The surface we are looking at is a patch of beta strands, with a glycine-rich loop on one side and a bit of helix nearby. It belongs to the crossover junction endodeoxyribonuclease RusA from Oceanospirillales, and the binder covering it is a nanobody. Keep in mind that all the structures and binding outcomes here come from computation, not measurement.

Here is the target: MIEFSIPFPPSVNNITAVAKGRKIMSKRGRQFKKDAVAAIKPQYRGPVQTGRLALRLTLYPPCRRKRDIDNYSKGVLDAITAANVWADDELVDDIRVIRGPVVKGGACFVEISKFEGMS

And here is the starting nanobody: EVQLVESGGGLVQPGGSLRLSCAASGFISSNYIMAWYRQAPGKGRELVAGIIGSGTIFYADSVKGRFTISRDNAKNTLYLQMNSLRPEDTAVYYCAAIRYDWERGRPIEHWGQGTLVTVSS

A model of the two together, with the target as the first chain:
């Protein structure tokens, strides 16, 4: 079981921008990725994961504003990959996301485990 | 089974300090939130401070800068150092250990019985 906390992620709509007709990472997306990687490094010193994985996200929103929780995983996956916790986010076969209570400043708790597939 | 016991409450004057302790028995895995809540007379229970998992700490706005949460893993104990106390901090303070049970799709919550803090001139 791998576990760590990171800053609250931006929504998928706020992690990309359009420039010259192409999708690029937005300023918010870049800042989140930087901050999340910096948070992960001291919390995980283990090997790069290469097997099939299950991911569990607990979102602690910063306020009571309405949020569709399915919009908040992409930035997290990108940050975990950038932090070298796993070789590739393609390894994730099972993802669940829940809304936790409101926490000032927001937070996201990440749990990663081996995926025991459906054979 | 997990049991939580708070101690350290009492009567103090405004501007004073108290240190609350929460002794845990049983296993508290790293995926628990460990938190302090409080309930003033006639009000709902409110979150005061917490530690998420491996160490992300948060505070309610009303106590930030005055209260400090900490954890001693060797003693299995959660602390709340309360400085610059105000009459509005008067409440029963509860220790909680909370995690999400992914297998059952529901939270698992452990609560202490509470310790009374009274701040009055």
């Amino acid at each position: 079981m791998i576990e760590f906390s990171i800053p609250f992620p931006p929504s998928v709509n706020n992690i990309t921008a359009v420039a010259k007709g192409r999708k690029i990472m937005s300023k918010r997306g870049r800042q989140f990725k930087k901050d999340a990687v910096a948070a992960i490094k001291p919390q995980y010193r283990g090997p790069v994961q290469t097997g099939r994985l299950a991911l569990r996200l607990t979102l602690y929103p910063p306020c009571r504003r309405k949020r569709d929780i399915d919009n908040y995983s992409k930035g997290v996956l990108d940050a975990i990959t950038a932090a070298n916790v796993w070789a590739d986010d393609e390894l994730v076969d099972d993802i669940r996301v829940i809304r936790g209570p409101v926490v000032k400043g927001g937070a996201c708790f990440v749990e990663i485990s081996k995926f025991e597939g459906m054979s | 089974e997990v049991q939580l016991v708070e101690s350290g409450g009492g009567l103090v004057q405004p501007g004073g300090s108290l240190r609350l302790s929460c002794a845990a028995s049983g296993f508290i895995s790293s995926n628990y939130i460990m938190a302090w809540y409080r309930q003033a007379p006639g009000k709902g229970r409110e979150l005061v401070a917490g530690i998420i998992g491996s160490g992300t700490i948060f505070y309610a706005d009303s106590v930030k800068g005055r209260f400090t949460i900490s954890r001693d893993n060797a003693k299995n104990t959660l602390y709340l150092q309360m400085n610059s106390l105000r009459p509005e901090d008067t409440a029963v303070y509860y220790c909680a250990a909370i995690r999400y049970d992914w297998e059952r799709g529901r939270p698992i919550e452990h609560w202490g019985q509470g310790t009374l803090v009274t701040v009055s001139s």

Residues are numbered sequentially along each chain, with no antibody numbering scheme. In the nanobody's CDR1, S30 and N31 hydrogen-bond to target E3 and E111 respectively, while I33 rests on target Y60. In CDR2, I52 lies against target Y60 and F109, S54 and T56 hydrogen-bond to target Q43 and S5 respectively, and F58 meets target V103. Framework D61 forms a salt bridge with target K104, and in CDR3, Y100 and W102 both touch target I98.

Each step makes one or two replacements in the best nanobody so far, which we will call the reference, and is judged against it.

We begin with N31H, which is predicted to be very harmful. The asparagine sits against target F109 and hydrogen-bonds to target E111. With histidine there, the nanobody cannot be placed reliably, so we have no new contacts to read. Perhaps the ring is too bulky for this spot. We keep the asparagine.

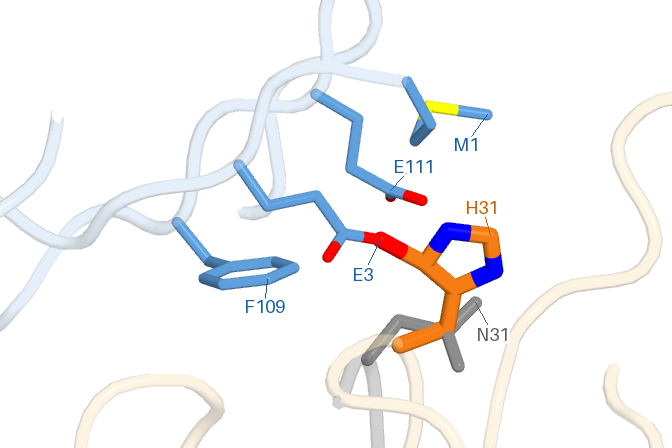
N31H near target M1, E3, F109 and E111, with the old side chain gray, the new one orange and target residues blue, as in all the close-ups. Only one of the repeated predictions is pictured each time, with dashes for its possible hydrogen bonds; some don't hold up in repeat predictions, and the text doesn't count them.

The next step pairs S30L with P107W, and predicted affinity is much higher. Leucine trades the serine's hydrogen bond to target E3 for simple contact with that residue. In CDR3, the proline has no lasting contact, whereas tryptophan spreads over target T58, I98, G100 and P101. Covering so much additional surface is a plausible source of the gain, though we cannot separate its share from the leucine's. Both go into the new reference.

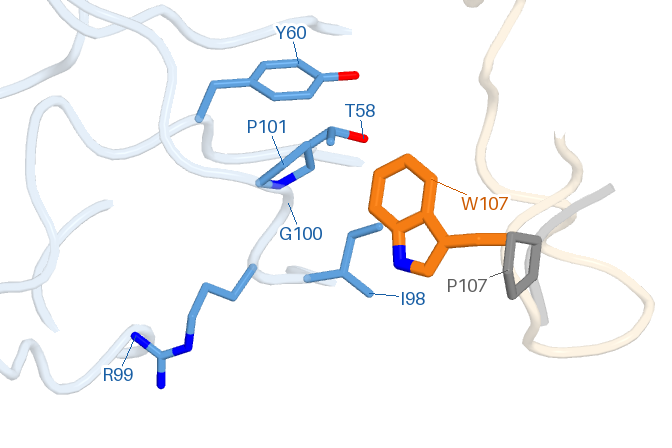
P107W with target T58, Y60, I98, R99, G100 and P101.

Now take I33F, which is predicted to be helpful. Isoleucine touches target Y60, and phenylalanine keeps that contact while reaching target V103 in the loop. The larger ring probably fills the space between these hydrophobic side chains better. Nanobody S54 loses its hydrogen bond to target Q43, but the balance is favorable, and F33 is carried forward.

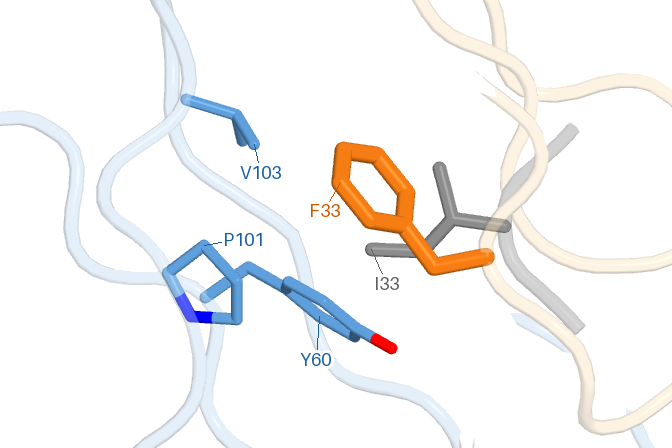
I33F beside target Y60, P101 and V103.

With F58I and Y100G together, predicted affinity is much lower. Isoleucine keeps the phenylalanine's contact with target V103 and adds target K104. Glycine, having no side chain, only grazes target I98, where the tyrosine ring rests in the reference. Nanobody W107 gains contact with target R99, including a hydrogen bond to its backbone, but that does not compensate. Losing the ring over I98 may be the main cost, although neither replacement is tested alone. The reference stands.

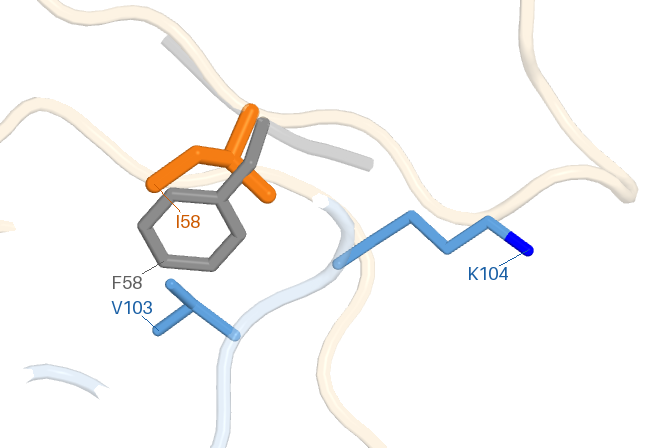
F58I beside target V103 and K104.

In CDR3, W102P is predicted to be very harmful. Consider how much the tryptophan does: it lies across target R56, L57, R96, V97 and I98, hydrogen-bonds to target E111, and uses its backbone to hydrogen-bond to target R96. Proline has neither the broad ring nor a backbone NH, which may be why the variant yields no dependable binding arrangement. Tryptophan stays.

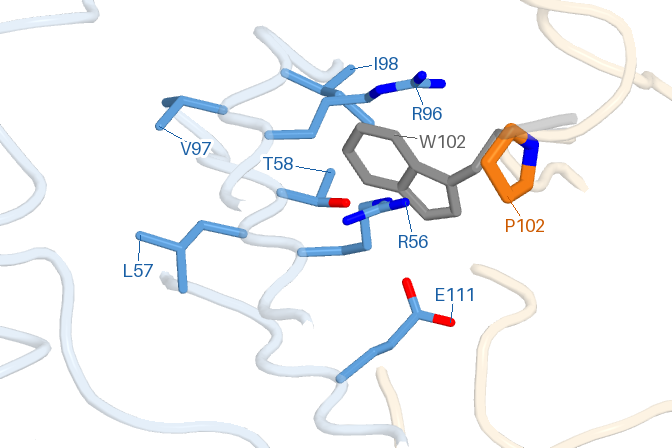
W102P among target R56, L57, T58, R96, V97, I98 and E111.

Back in CDR2, F58S gives higher predicted affinity. Small as it is, serine still touches target V103, and it adds a hydrogen bond to the backbone of target K104. Nanobody I52 also comes into contact with target V103. The inference is that this loop offers backbone groups that a polar side chain can use and a phenyl ring cannot. This variant becomes the reference.

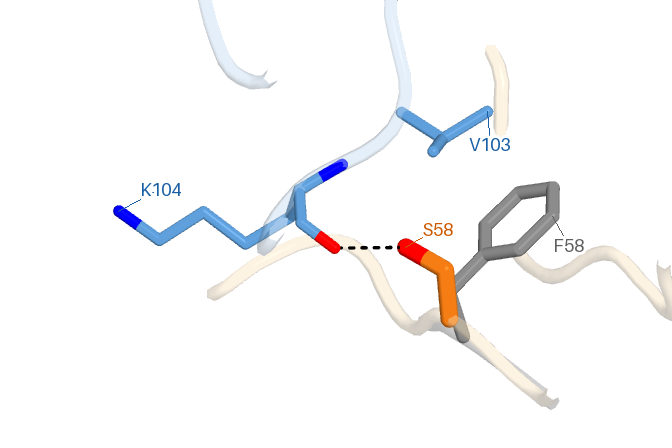
F58S beside target V103 and K104.

From there, G55N with S58R is predicted to be helpful. Arginine keeps the contact with target V103, extends to target G105, and hydrogen-bonds to the target backbone at G106 instead of K104. Asparagine brushes target S5 and Q43, where glycine makes no consistent contact. Meanwhile nanobody I52 exchanges target V103 for A107, and nanobody W107 picks up target P101 again. The arginine's reach along the loop is an appealing explanation, but the gain belongs to the pair, and we carry both forward.

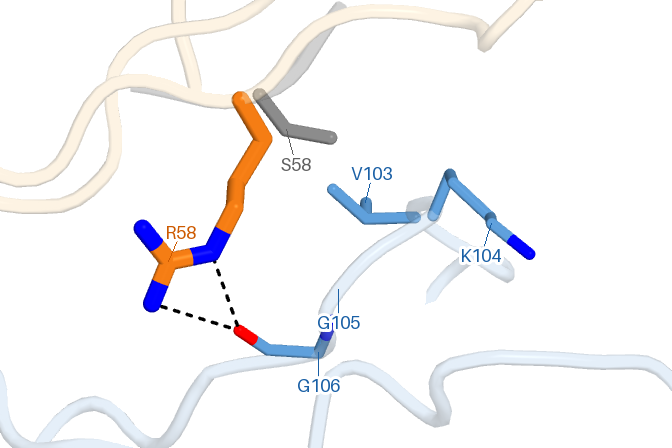
S58R along target V103, K104, G105 and G106.

Then come the neighbors I52V and G53L, and predicted affinity is far lower. Isoleucine touches target Y60, A107 and F109, and its backbone hydrogen-bonds to target S5; valine retains only Y60. Leucine presses against target S5, Y60 and F109, where glycine hardly touches the surface, and the whole nanobody shifts. Its N31, T56 and I57 find new contacts at target Y60, V103 and K104 respectively, but its L30 leaves target E3 and F109, and its N31 loses the bond to target E111. The new leucine may be acting as a wedge. We keep neither replacement.

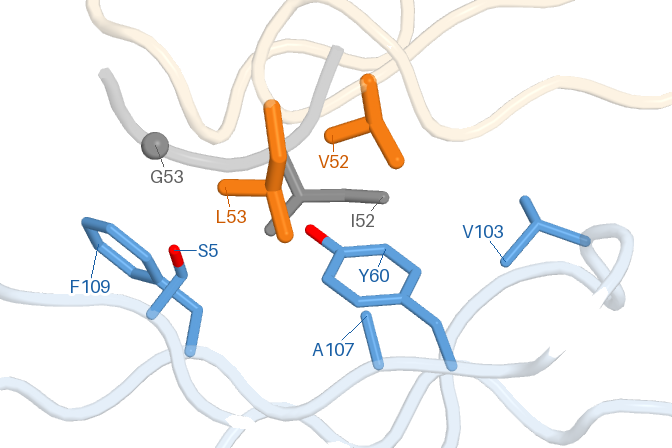
I52V and G53L with target S5, Y60, V103, A107 and F109.

Combining R58W with Y100F is predicted to be very harmful. Tryptophan touches target V103 and K104, but gives up the arginine's contact with target G105 and its bond to target G106. Phenylalanine sits on target I98 just as tyrosine does. Elsewhere, nanobody L30, L47 and I52 lose touch with target E3, V103 and A107 respectively. The contacts point toward position 58, though a role for the tyrosine's hydroxyl cannot be excluded. The reference is unchanged.

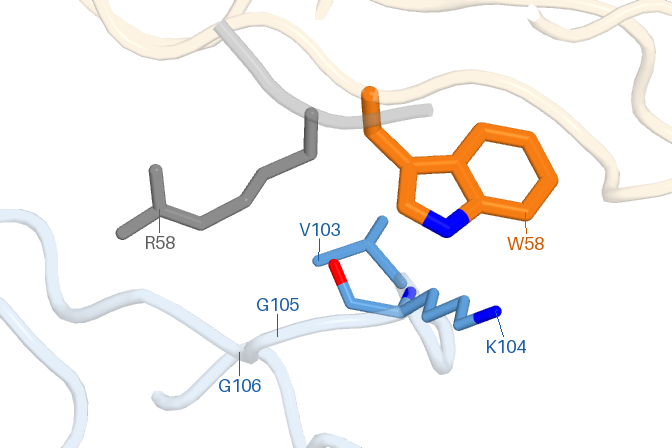
R58W along target V103, K104, G105 and G106.

For T56L with R58H, predicted affinity is lower. Leucine still meets target S5, but cannot make the threonine's hydrogen bond. Histidine touches target V103 and G106, and bonds to the target backbone at K104 rather than G106. The cost could lie in the lost hydroxyl, the shorter reach along the loop, or both, and we set the pair aside.

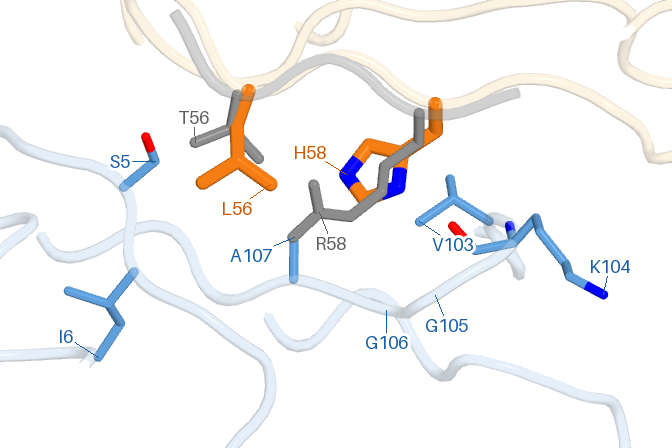
R58H and T56L with target S5, I6, V103, K104, G105, G106 and A107.

On its own, I52M is predicted to be harmful. Methionine covers the same target Y60, A107 and F109 and touches target S5, but the backbone hydrogen bond to S5 is gone. Farther away, nanobody F33 loses target P101, and nanobody W102 loses its backbone bond to target R96. Branched isoleucine may seat the nanobody better than a longer, flexible chain does, and it stays.

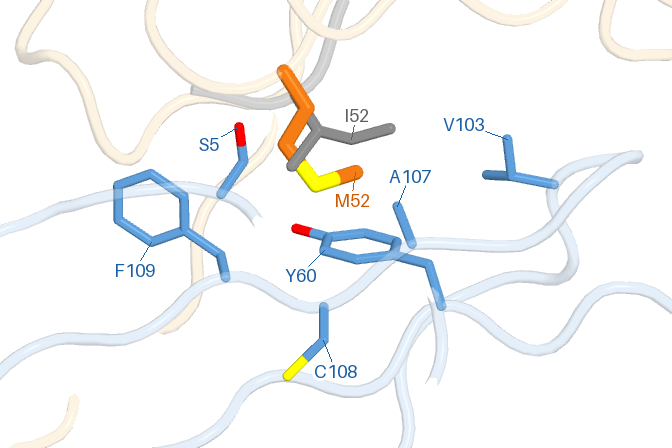
I52M among target S5, Y60, V103, A107, C108 and F109.

Our next step joins G53T and W107R, and predicted affinity is much lower. In the reference, the glycine skims target S5 and F109, while the tryptophan covers target I98, G100 and P101. The variant has no trustworthy placement, so contacts cannot tell us why it suffers. Threonine might crowd the strands, and arginine would bring a charge to a largely nonpolar patch. Neither is retained.

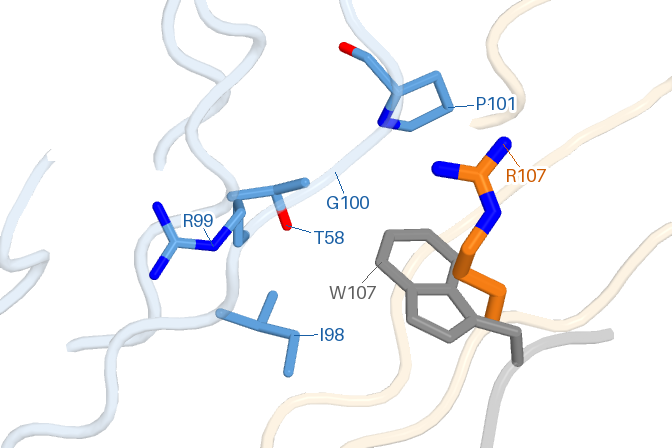
W107R, with the variant laid onto the earlier design's pose, near target T58, I98, R99, G100 and P101.

Returning to CDR1, N31D is predicted to be harmless, with about the same standing as the reference. Aspartate stays against target F109, but in place of the hydrogen bond to target E111 it puts a negative charge near target E3 and E111. Nanobody F33 also loses target P101. You might expect a penalty, and the contacts do not explain its absence. Taken with the histidine result, this suggests that size matters more here than charge. With nothing gained, we keep N31.

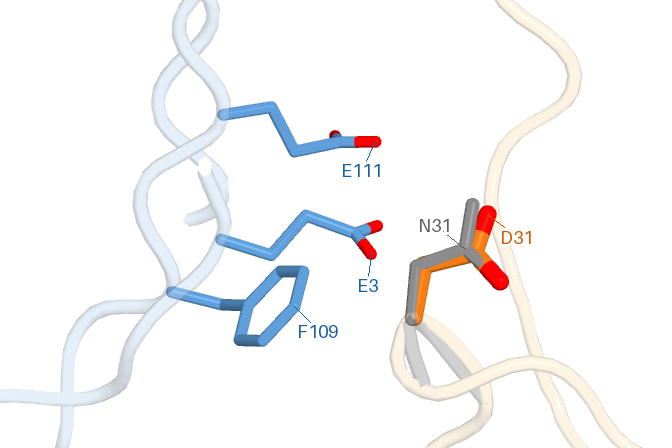
N31D near target E3, F109 and E111.

Making Y59E and W102L together is predicted to be very harmful. The tyrosine has only a glancing contact with target K104, whereas the tryptophan spans the strands around target R56 and R96. No convincing complex emerges for the variant. As with proline, losing the large ring seems a likely cause, although this time the glutamate may contribute. Both are dropped.

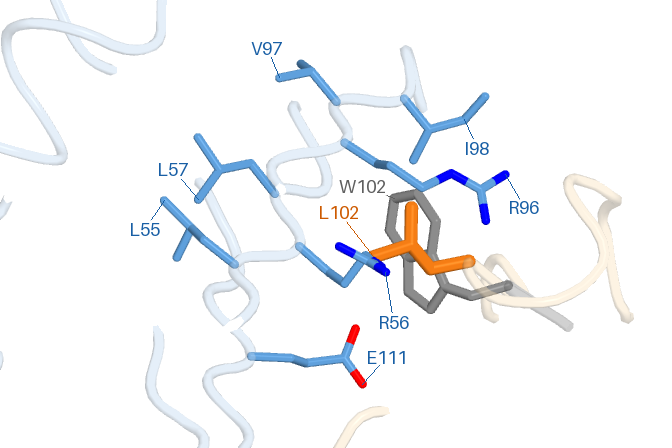
W102L among target L55, R56, L57, R96, V97, I98 and E111.

With S54P, predicted affinity is about the same. Serine by now only grazes Q43 in the target's helix, and proline settles against it more fully. That extra contact seems to count for little, so the reference keeps its serine.

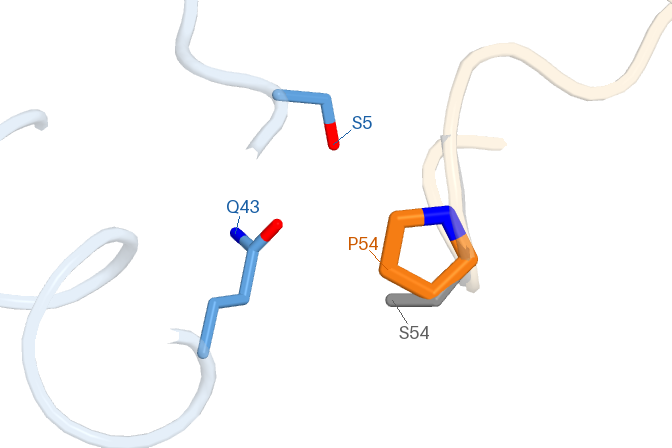
S54P beside target S5 and Q43.

Now R58F, and predicted affinity is lower. Phenylalanine keeps target V103 but loses target G105 and the hydrogen bond to the backbone of target G106. Nanobody L47, I52 and W107 also lose target V103, A107 and P101 respectively. Because this replacement comes alone, it shows that arginine contributes in its own right, and it supports the idea that the loop rewards hydrogen bonding. Arginine remains.

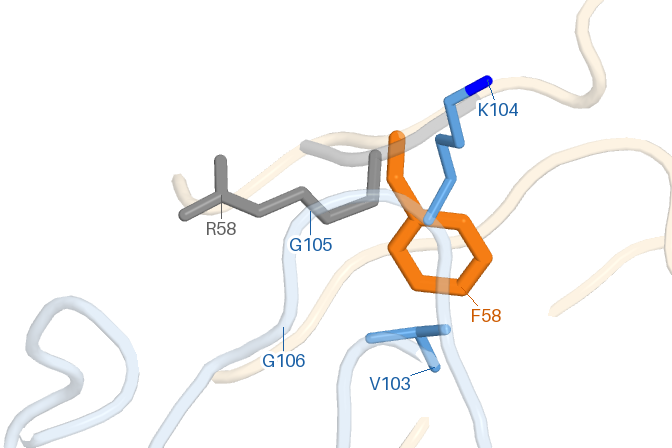
R58F along target V103, K104, G105 and G106.

Nearby, N55Q is predicted to be harmless, with no real change either way. Asparagine only brushes target S5 and Q43, while the longer glutamine rests on Q43 and hydrogen-bonds to the backbone of target A39. Possibly that bond merely replaces one to water. We stay with asparagine.

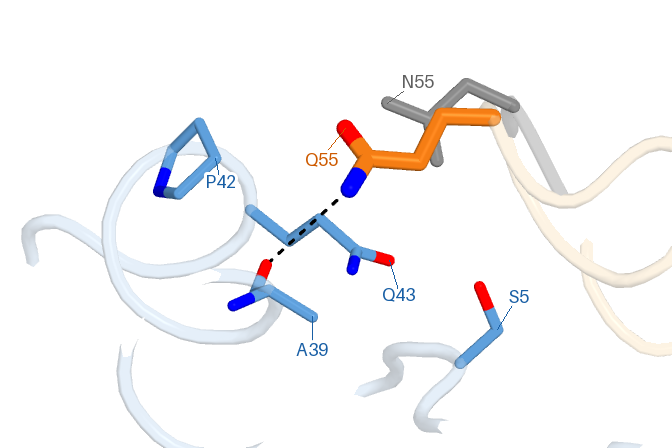
N55Q near target S5, A39, P42 and Q43.

The best design in this series is therefore the reference carrying S30L, I33F, G55N, F58R and P107W. Its predicted affinity is much higher than the starting nanobody's, and its interface is modelled with confidence.

Here is its sequence: EVQLVESGGGLVQPGGSLRLSCAASGFISLNYFMAWYRQAPGKGRELVAGIIGSNTIRYADSVKGRFTISRDNAKNTLYLQMNSLRPEDTAVYYCAAIRYDWERGRWIEHWGQGTLVTVSS

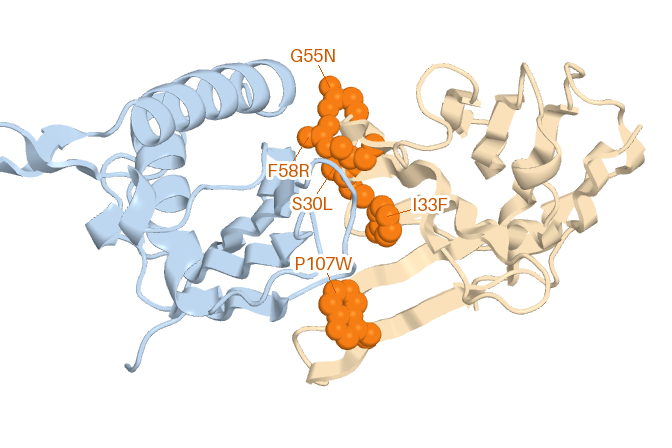
The whole final complex, with the target pale blue, the nanobody pale orange, and side chains that differ from the start as orange spheres.

So what does this target want from a binder? The predictions favor broad aromatic side chains in CDR3: W102 across the strands around target R56 and R96, Y100 on target I98, and W107 over target I98, G100 and P101. Around target Y60 they favor a close hydrophobic fit, from aromatic F33 and branched I52. Beside target F109, the favored nanobody has L30 and a compact residue at 31, either asparagine or aspartate.

Along the target's loop, the predictions favor a side chain at nanobody position 58 that touches target V103 and hydrogen-bonds to the backbone, with arginine in the best design. That design also keeps T56 bonded to target S5, L47 against target V103 and D61 paired with target K104. Added contact with the helix from nanobody positions 54 and 55 brings no predicted gain.

In the nanobody, the predictions argue against histidine at 31, methionine at 52, phenylalanine at 58 and giving up the tryptophan at 102. Less certainly, since these changes come only in pairs, they also argue against enlarging G53, making position 56 nonpolar, or removing the rings at 100 and 107.